# An antibody interface on a Microbacterium gamma-glutamylcyclotransferase

The surface covered by the binder, an antibody Fv, was a largely helical face of gamma-glutamylcyclotransferase from Microbacterium, mixing hydrophobic, acidic and basic side chains. All structures and binding outcomes described here were computed rather than measured.

Target sequence: MSTTADQLLFSYGALLGDDLRRLTFGRIIATEAAVLTGYTVDYVEVEDTRFGELTGLASHPMLRRTGNSHDKVVGELLLLTEQELDAADQFEMSLFRRGTVTLDSGREAWAYFSSR

Starting design: VH: DVQLQESGPSLVKPSQTLSLTCSVTGDVLLVLVLSWIRKFPGNRLEYMGFVFLLGITYYNPSLKSRISITRDTSKNQYYLDLNSVTTEDTATYYCANGTGVYWGQGTLVTVSA VL: DIVLTQSPATLSVTPGNSVSLSCRASQSVYNQLHWYQQKSHESPRLLIKYASTLYSGIPSRFSGSGSGTDFTLSINSVETEDFGMYFCQQSDTFPYTFGGGTKLEIK

A model of the two together, with the target as the first chain:
């Protein structure tokens, strides 16, 4: 795996906070604001209450493509190594699937979608 | 780059507690979730459980009265305890990270009188 | 528990030919199905995540498809290094479970 921080992750959910980023990545991650058009965030209840205890979230935000140019999601970009991206996958576990999106800036980034 | 290594006894008597250690070296941040998985004779794999952030654990219900997974973050070590073993617990025991990218080499534990 | 049924149990192939391995789940696991290779005396090796995502560093002759209950691992032009056991694993519903495996062997 690459040790270079060349993996871009669009964060819109639990990994928005520095506390969880430190727990997940073991370092402070510099972030950049970003906007994703054509998507919305649904909030769904997760049956495993232990995840809610860890994140402080009663409902989990889940990204959904709408294709509507008026739908926008505001989030943050994290520049990660491949190893840190694997740690993010471990944090998200089976709730999400990782895929690519094209941000309003034209940059491509990873994002987590509902697995279902 | 990270390495996982299982250690512990290779022979355990029935009714005793099987205790194994998974030692994590290298880029230890690659192990956010530590899982224990075992492979029985005949190539059947069983997901035993895992420990997650802040010590939160998930155990296979078939094992939950007998299994304990703990960790010592200062040593980068994770522990499996399986109580009251029988010959049916004879297996190769693996530790792995949560996404199954990194695995230990496995350790065979035989339960025999 | 979700039962994963792999077929065939053994698949014999001449190197250079292509094969497909089946994994069927007892209920929908959506895309939460992963494929591993395990050679004799080695640990499992992740090949495919989320039904169809090829893991970094895995040769492109490996591919995965399917969703819900029916999944396929395909190996285009099998090489001698590909022989061994193949397991599917679901991560939709805890406890996570593995299939019984398919042994890929030289014909």
């Amino acid at each position: 795996m690459s040790t270079t921080a060349d993996q871009l992750l669009f964060s819109y959910g639990a990994l928005l906070g520095d506390d969880l980023r430190r727990l997940t990545f073991g370092r402070i991650i510099a972030t950049e604001a970003a906007v994703l058009t054509g998507y919305t965030v649904d909030y769904v209840e997760v049956e495993d209450t232990r995840f809610g205890e860890l994140t402080g979230l009663a409902s989990h935000p889940m990204l959904r493509r709408t294709g509507n140019s008026h739908d926008k999601v505001v989030g943050e970009l994290l520049l990660l190594t491949e190893q840190e991206l694997d740690a993010a996958d471990q944090f998200e576990m089976s709730l999400f699937r990782r895929g690519t999106v094209t941000l309003d800036s034209g940059r491509e980034a990873w994002a987590y979608f509902s697995s279902r | 780059d990270v390495q996982l290594q299982e250690s512990g006894p290779s022979l355990v008597k029935p009714s005793q507690t099987l205790s194994l250690t998974c030692s994590v070296t290298g880029d230890v941040l690659l192990v956010l979730v530590l899982s224990w998985i075992r492979k029985f004779p005949g190539n059947r794999l069983e997901y035993m459980g895992f420990v997650f952030l802040l010590g939160i654990t998930y155990y296979n219900p078939s094992l939950k009265s007998r299994i304990s997974i703990t960790r010592d973050t200062s040593k980068n070590q994770y522990y499996l305890d399986l109580n009251s073993v029988t010959t049916e617990d004879t297996a190769t025991y693996y530790c792995a990270n949560g996404t199954g990218v990194y695995w230990g080499q496995g350790t065979l534990v035989t339960v025999s009188a | 528990d979700i039962v994963l049924t792999q077929s065939p149990a053994t698949l014999s192939v001449t190197p250079g030919n292509s094969v497909s391995l089946s994994c069927r789940a007892s209920q929908s696991v959506y895309n939460q199905l992963h494929w591993y290779q395990q050679k004799s005396h080695e640990s499992p090796r992740l090949l495919i995540k989320y039904a169809s995502t090829l893991y970094s560093g895995i040769p492109s002759r490996f591919s995965g498809s399917g969703s819900g209950t029916d999944f396929t691992l395909s190996i285009n032009s099998v090489e001698t290094e590909d022989f061994g056991m193949y397991f599917c694993q679901q991560s939709d519903t805890f406890p996570y479970t593995f299939g019984g495996g398919t042994k890929l062997e030289i014909k």

Numbering is sequential along each chain, and binder residues are marked heavy or light. Initially, the heavy loops gathered around target D86, Q90, F91 and M93 and reached toward R50 and L54. The light chain met target D89, S94, R97 and both termini. Each variant was built on the running best and compared with it.

## The first loops and their neighbours

The binder bearing heavy L30→E/F50→W was predicted to engage the target less tightly than the starting design. Heavy L30 had rested on target Q83 and heavy F50 on target M93. Added charge or bulk may have disturbed these contacts, but the variant had no reliable pose to examine.

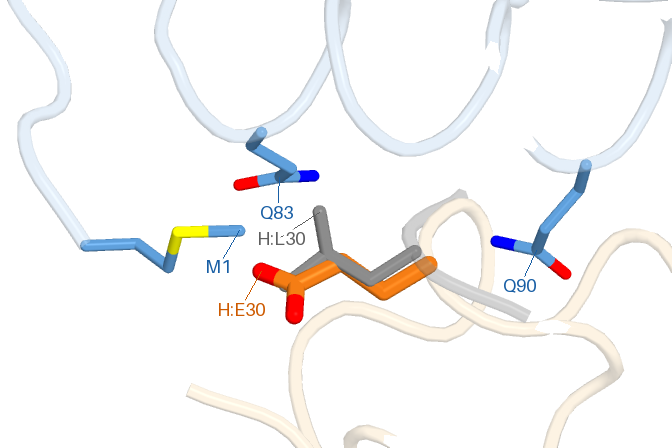
Heavy L30→E near target Q83 and Q90, with the old side chain gray, the new one orange and target residues blue. These views use one predicted model apiece and draw its polar contacts as dashes; the discussion ignores those that don't recur across predictions.

Once heavy V31→N and light Y30→W/Y55→V were introduced, the modelled binder became weaker. Heavy V31 had only grazed target Q90, while the light tyrosines had met target R116 and M1. The new placement was too uncertain to reveal a cause.

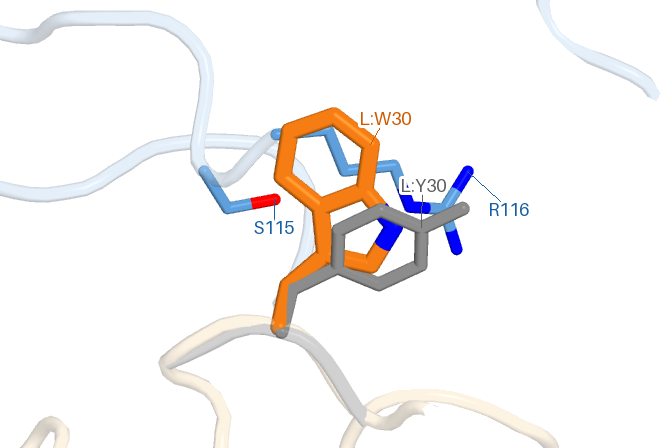
Light Y30→W, overlaid on the earlier pose, near target S115 and R116.

Heavy V28→P with light N31→S weakened predicted affinity. Neither original residue made much contact, and the variant's pose was unresolved, leaving the loss unexplained.

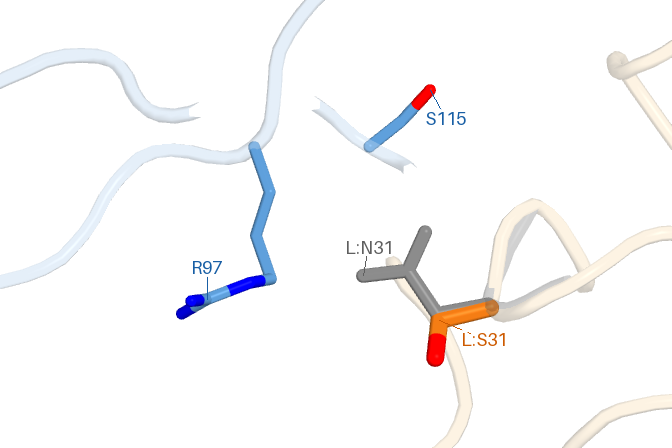
Light N31→S, overlaid on the earlier pose, near target R97 and S115.

With heavy L30→N and light Q32→T/Y55→L, predicted binding was looser. The replaced residues had packed against target Q83, S94, S115 and M1. Smaller or more polar side chains might cover these poorly, although no dependable pose emerged.

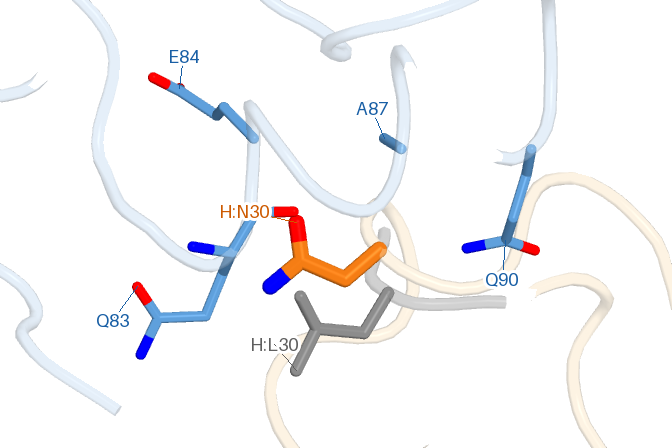
Heavy L30→N, overlaid on the earlier pose, near target Q83, E84 and Q90.

Once heavy L30→F was introduced alone, the modelled binder became tighter, and this variant became the running best. The ring kept the packing on target Q83 and the backbone hydrogen bond to target Q90, and also reached target E84, suggesting better coverage of the helix. Heavy Y102 gained a hydrogen bond to target Q83, while heavy G98 lost one to target Q90.

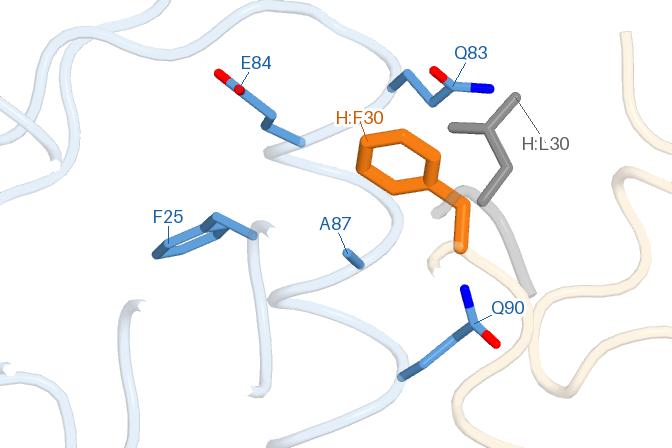
Heavy L30→F near target F25, Q83, E84 and A87.

## The central helix and the light-chain flank

Heavy F30→L/L32→P with light Y96→S greatly weakened predicted affinity. Heavy L32 had nestled among target T24, A87, Q90 and F91, with a backbone hydrogen bond to Q90, and light Y96 had engaged target M93 and S94. Proline lacks a backbone amide hydrogen and serine lacks a ring, but without a credible pose these remained possible explanations only.

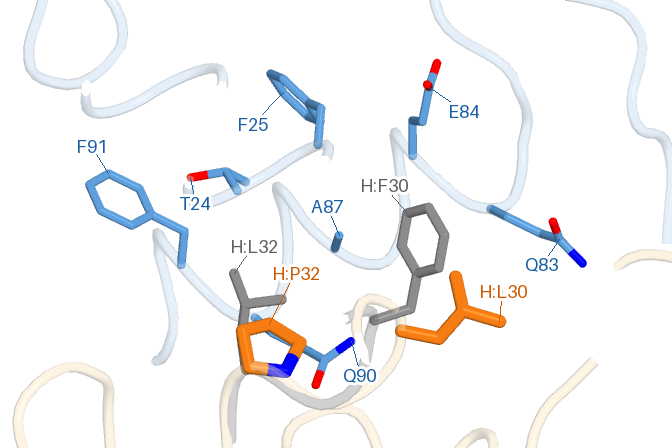
Heavy F30→L/L32→P near target T24, A87, Q90 and F91.

The binder bearing heavy F30→L and light Y50→H/Y96→N was predicted to bind less tightly than the running best. Besides giving up the favorable phenylalanine, it lost the hydrogen bond from light position 50 to target D89, the histidine lying against target R97 instead. Light N96 made no lasting contact.

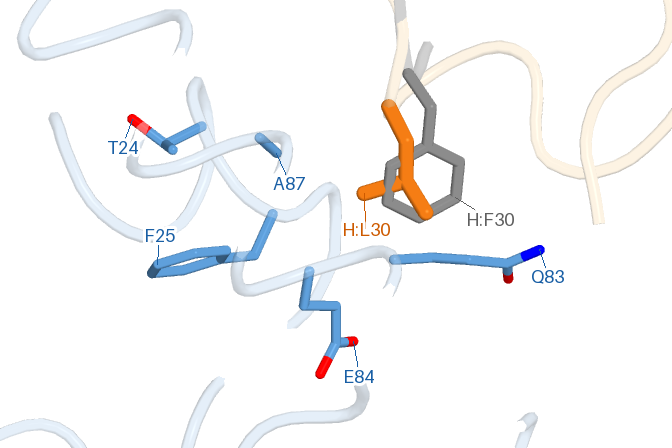
Heavy F30→L near target F25, Q83 and E84.

Once light Y30→W/S56→L was introduced, modelled binding became much weaker, with no trustworthy pose. Light Y30 had hydrogen-bonded to the backbone of target R116, and light S56 to target E82. Leucine cannot replace a hydroxyl beside an acid, though its effect was not isolated.

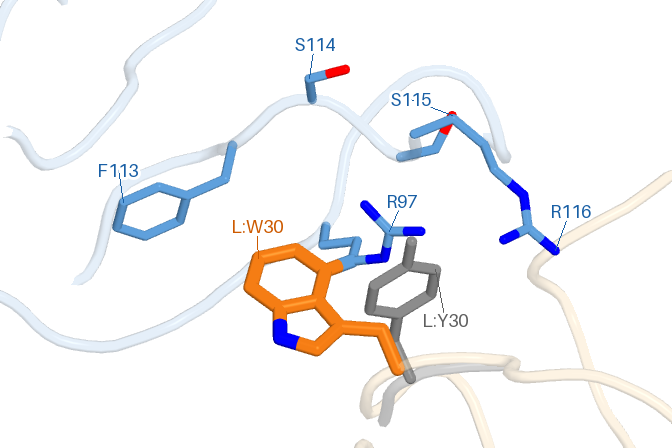
Light Y30→W near target R97, F113 and R116.

Heavy L29→F with light Y30→R/N31→Y left predicted affinity about the same, and was not retained. Heavy F29 reached target F25 and G26, and light R30 bonded to the backbone of target S94 in place of R116. Light Y31 traded a hydrogen bond to the target R98 backbone for packing on target R97. Gains and losses apparently balanced.

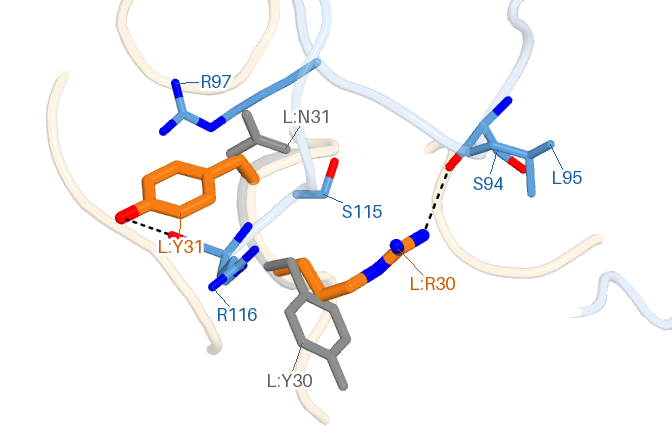
Light Y30→R/N31→Y near target S94, R97 and R116, with the old binder overlaid on the new pose.

The binder bearing heavy G98→N and light Y30→G/Y96→S was expected to engage the target far less tightly. Heavy N98 settled against target Q90, but both shortened light residues lost steady contact. Removing the rings from target R116, M93 and S94 probably outweighed that addition.

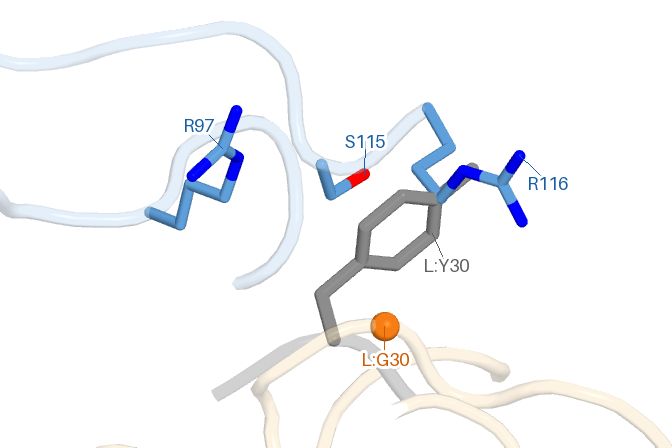
Light Y30→G near target R97, S115 and R116.

With heavy V101→Y and light S56→N, the modelled binder became far weaker and could not be placed reliably. Heavy V101 had fitted against target M1 and D86, where tyrosine may be too large. Asparagine may also have failed to reproduce the serine's bond to target E82.

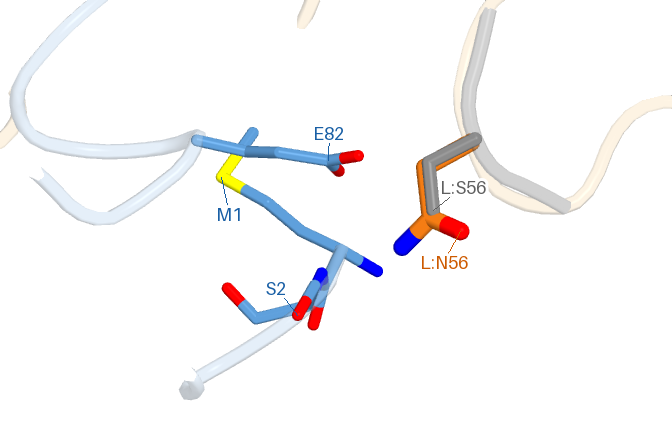
Light S56→N, overlaid on the earlier pose, near target M1, S2 and E82.

## The second loops and surrounding contacts

Heavy F50→Y/F52→H with light Y30→W improved predicted affinity, and all were carried forward. Heavy Y50 stayed on target M93 and added a hydrogen bond to target S94, while heavy H52 both packed on target F91 and bonded to its backbone. Light W30 shifted from target R116 to R97. Rings with polar groups plausibly suited this mixed surface, but no substitution could be credited alone.

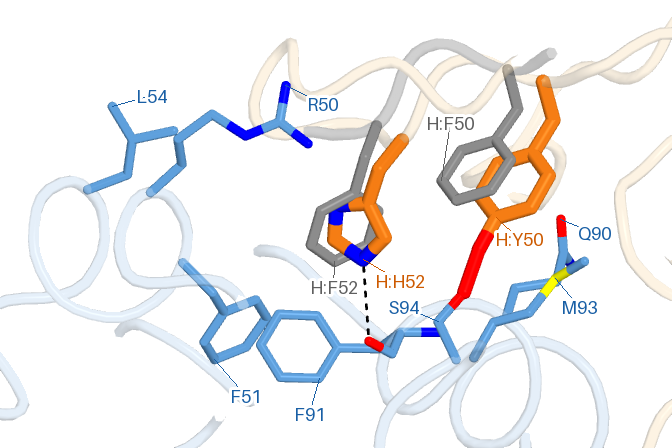
Heavy F50→Y/F52→H near target F91, M93 and S94.

The binder bearing heavy I56→D and light Y55→R was predicted to bind more tightly, and became the running best. Heavy D56 exchanged packing on target R50, F51 and L54 for a salt bridge to R50, despite lying near the like-charged target D48. Light R55 kept its packing on target E82 and added a salt bridge. Charge pairing at either site, or both, probably contributed.

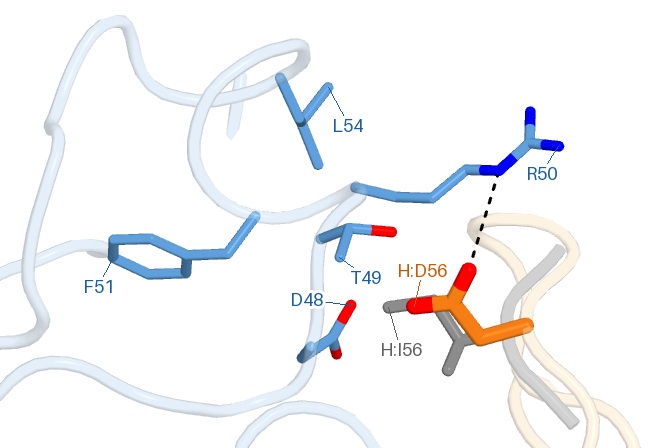
Heavy I56→D near target D48, R50 and L54.

Once heavy V33→I/H52→D was introduced, modelled binding became much weaker and the pose uncertain. Heavy V33 had sat against target Q90 and M93, and heavy H52 had bonded to the backbone of target Q90 and F91. Isoleucine may have crowded the site, and aspartate would offer neither a ring nor a side-chain hydrogen-bond donor.

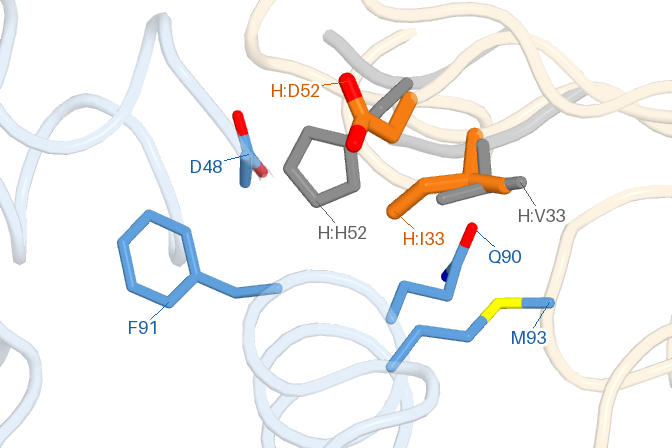
Heavy V33→I/H52→D, overlaid on the earlier pose, near target Q90, F91 and M93.

Heavy F30→Y/Y58→W left predicted affinity essentially unchanged, and the running best stood. Heavy Y30 still covered target Q83 and E84, though no longer A87, and its hydroxyl gained no partner. Heavy Y58 had only brushed target D48, and tryptophan found no stable contact.

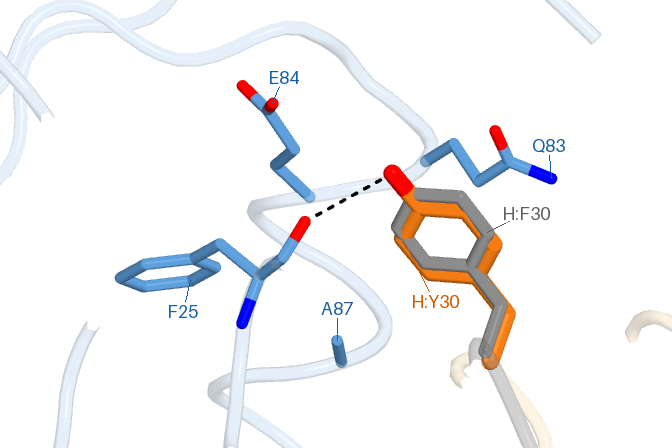
Heavy F30→Y near target Q83, E84 and A87.

The binder bearing heavy L54→Y and light N31→E was predicted to bind about as tightly as the running best, and was set aside. Heavy Y54 spread over target F51, L54 and F91, with a backbone bond to target R50. Light E31 lost the bond to the target R98 backbone, perhaps cancelling any gain.

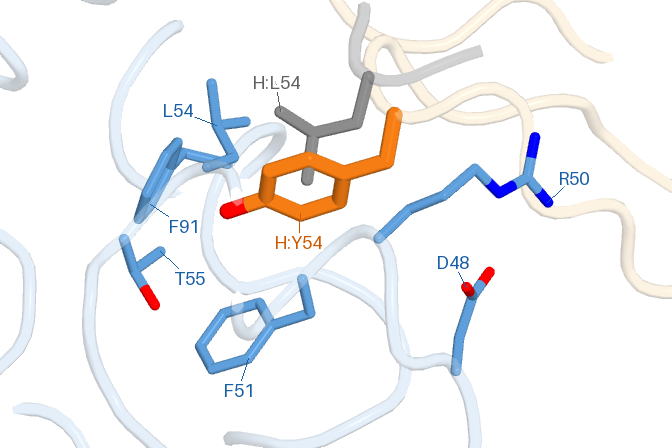
Heavy L54→Y near target R50, F51, L54 and F91.

Once heavy L54→I and light Y50→V were introduced, the modelled binder became tighter, and both were kept. Heavy I54 preserved the packing on target R50 and L54. Light V50 left target D89 and R98 for target W110, while light W30 gained contact with target R98 and F113. The smaller valine may have let this loop settle against the strands, though the substitutions were not tested separately.

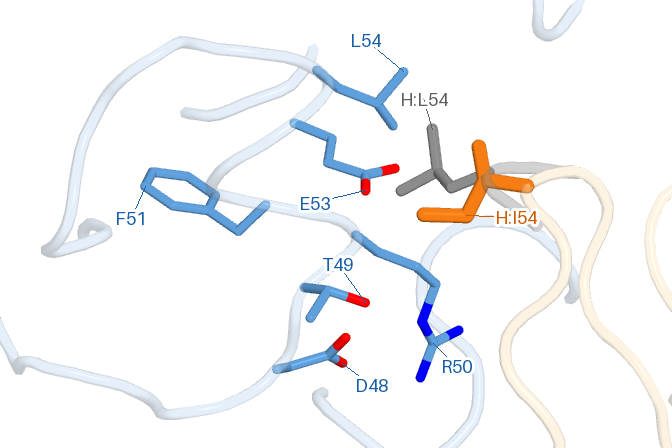
Heavy L54→I near target R50, F51 and L54.

## The assembled interface

This last variant was the best overall, with a confidently modelled interface and far stronger predicted binding than the start. It carried heavy L30→F/F50→Y/F52→H/L54→I/I56→D and light Y30→W/Y50→V/Y55→R.

Final design: VH: DVQLQESGPSLVKPSQTLSLTCSVTGDVLFVLVLSWIRKFPGNRLEYMGYVHLIGDTYYNPSLKSRISITRDTSKNQYYLDLNSVTTEDTATYYCANGTGVYWGQGTLVTVSA VL: DIVLTQSPATLSVTPGNSVSLSCRASQSVWNQLHWYQQKSHESPRLLIKVASTLRSGIPSRFSGSGSGTDFTLSINSVETEDFGMYFCQQSDTFPYTFGGGTKLEIK

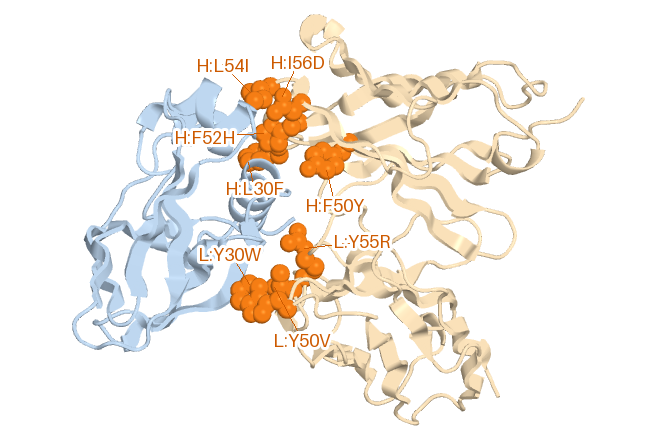
The final complex, with the target pale blue, the binder pale orange and substituted side chains as orange spheres.

The predictions favored a binder anchored on the target helix around Q90. Heavy L32 and V33 supplied aliphatic packing and backbone hydrogen bonds, heavy N97 and T99 bonded to target D86, and light K49 paired with target D89. An aromatic ring at heavy position 30 covered target Q83 and E84, with phenylalanine the only substitution shown to help by itself. Polar rings at heavy 50, heavy 52 and light 96 suited target F91, M93 and S94.

Around this core, the models favored light W30 and a small hydrophobic residue at light 50 against the target strands, and light R55 and S56 beside target E82. Near target R50 they favored aliphatic heavy I54 and acidic heavy D56, which finally hydrogen-bonded to target T49 and the R50 backbone rather than forming a salt bridge.

The predictions argued against proline at heavy 32, aspartate at heavy 52, added bulk at heavy 33 or 101, non-aromatic residues at heavy 30, and loss of light S56 or Y96. Most of these cautions came from combined substitutions and remain tentative: light W30 itself appeared in variants predicted to be weaker before joining the best design.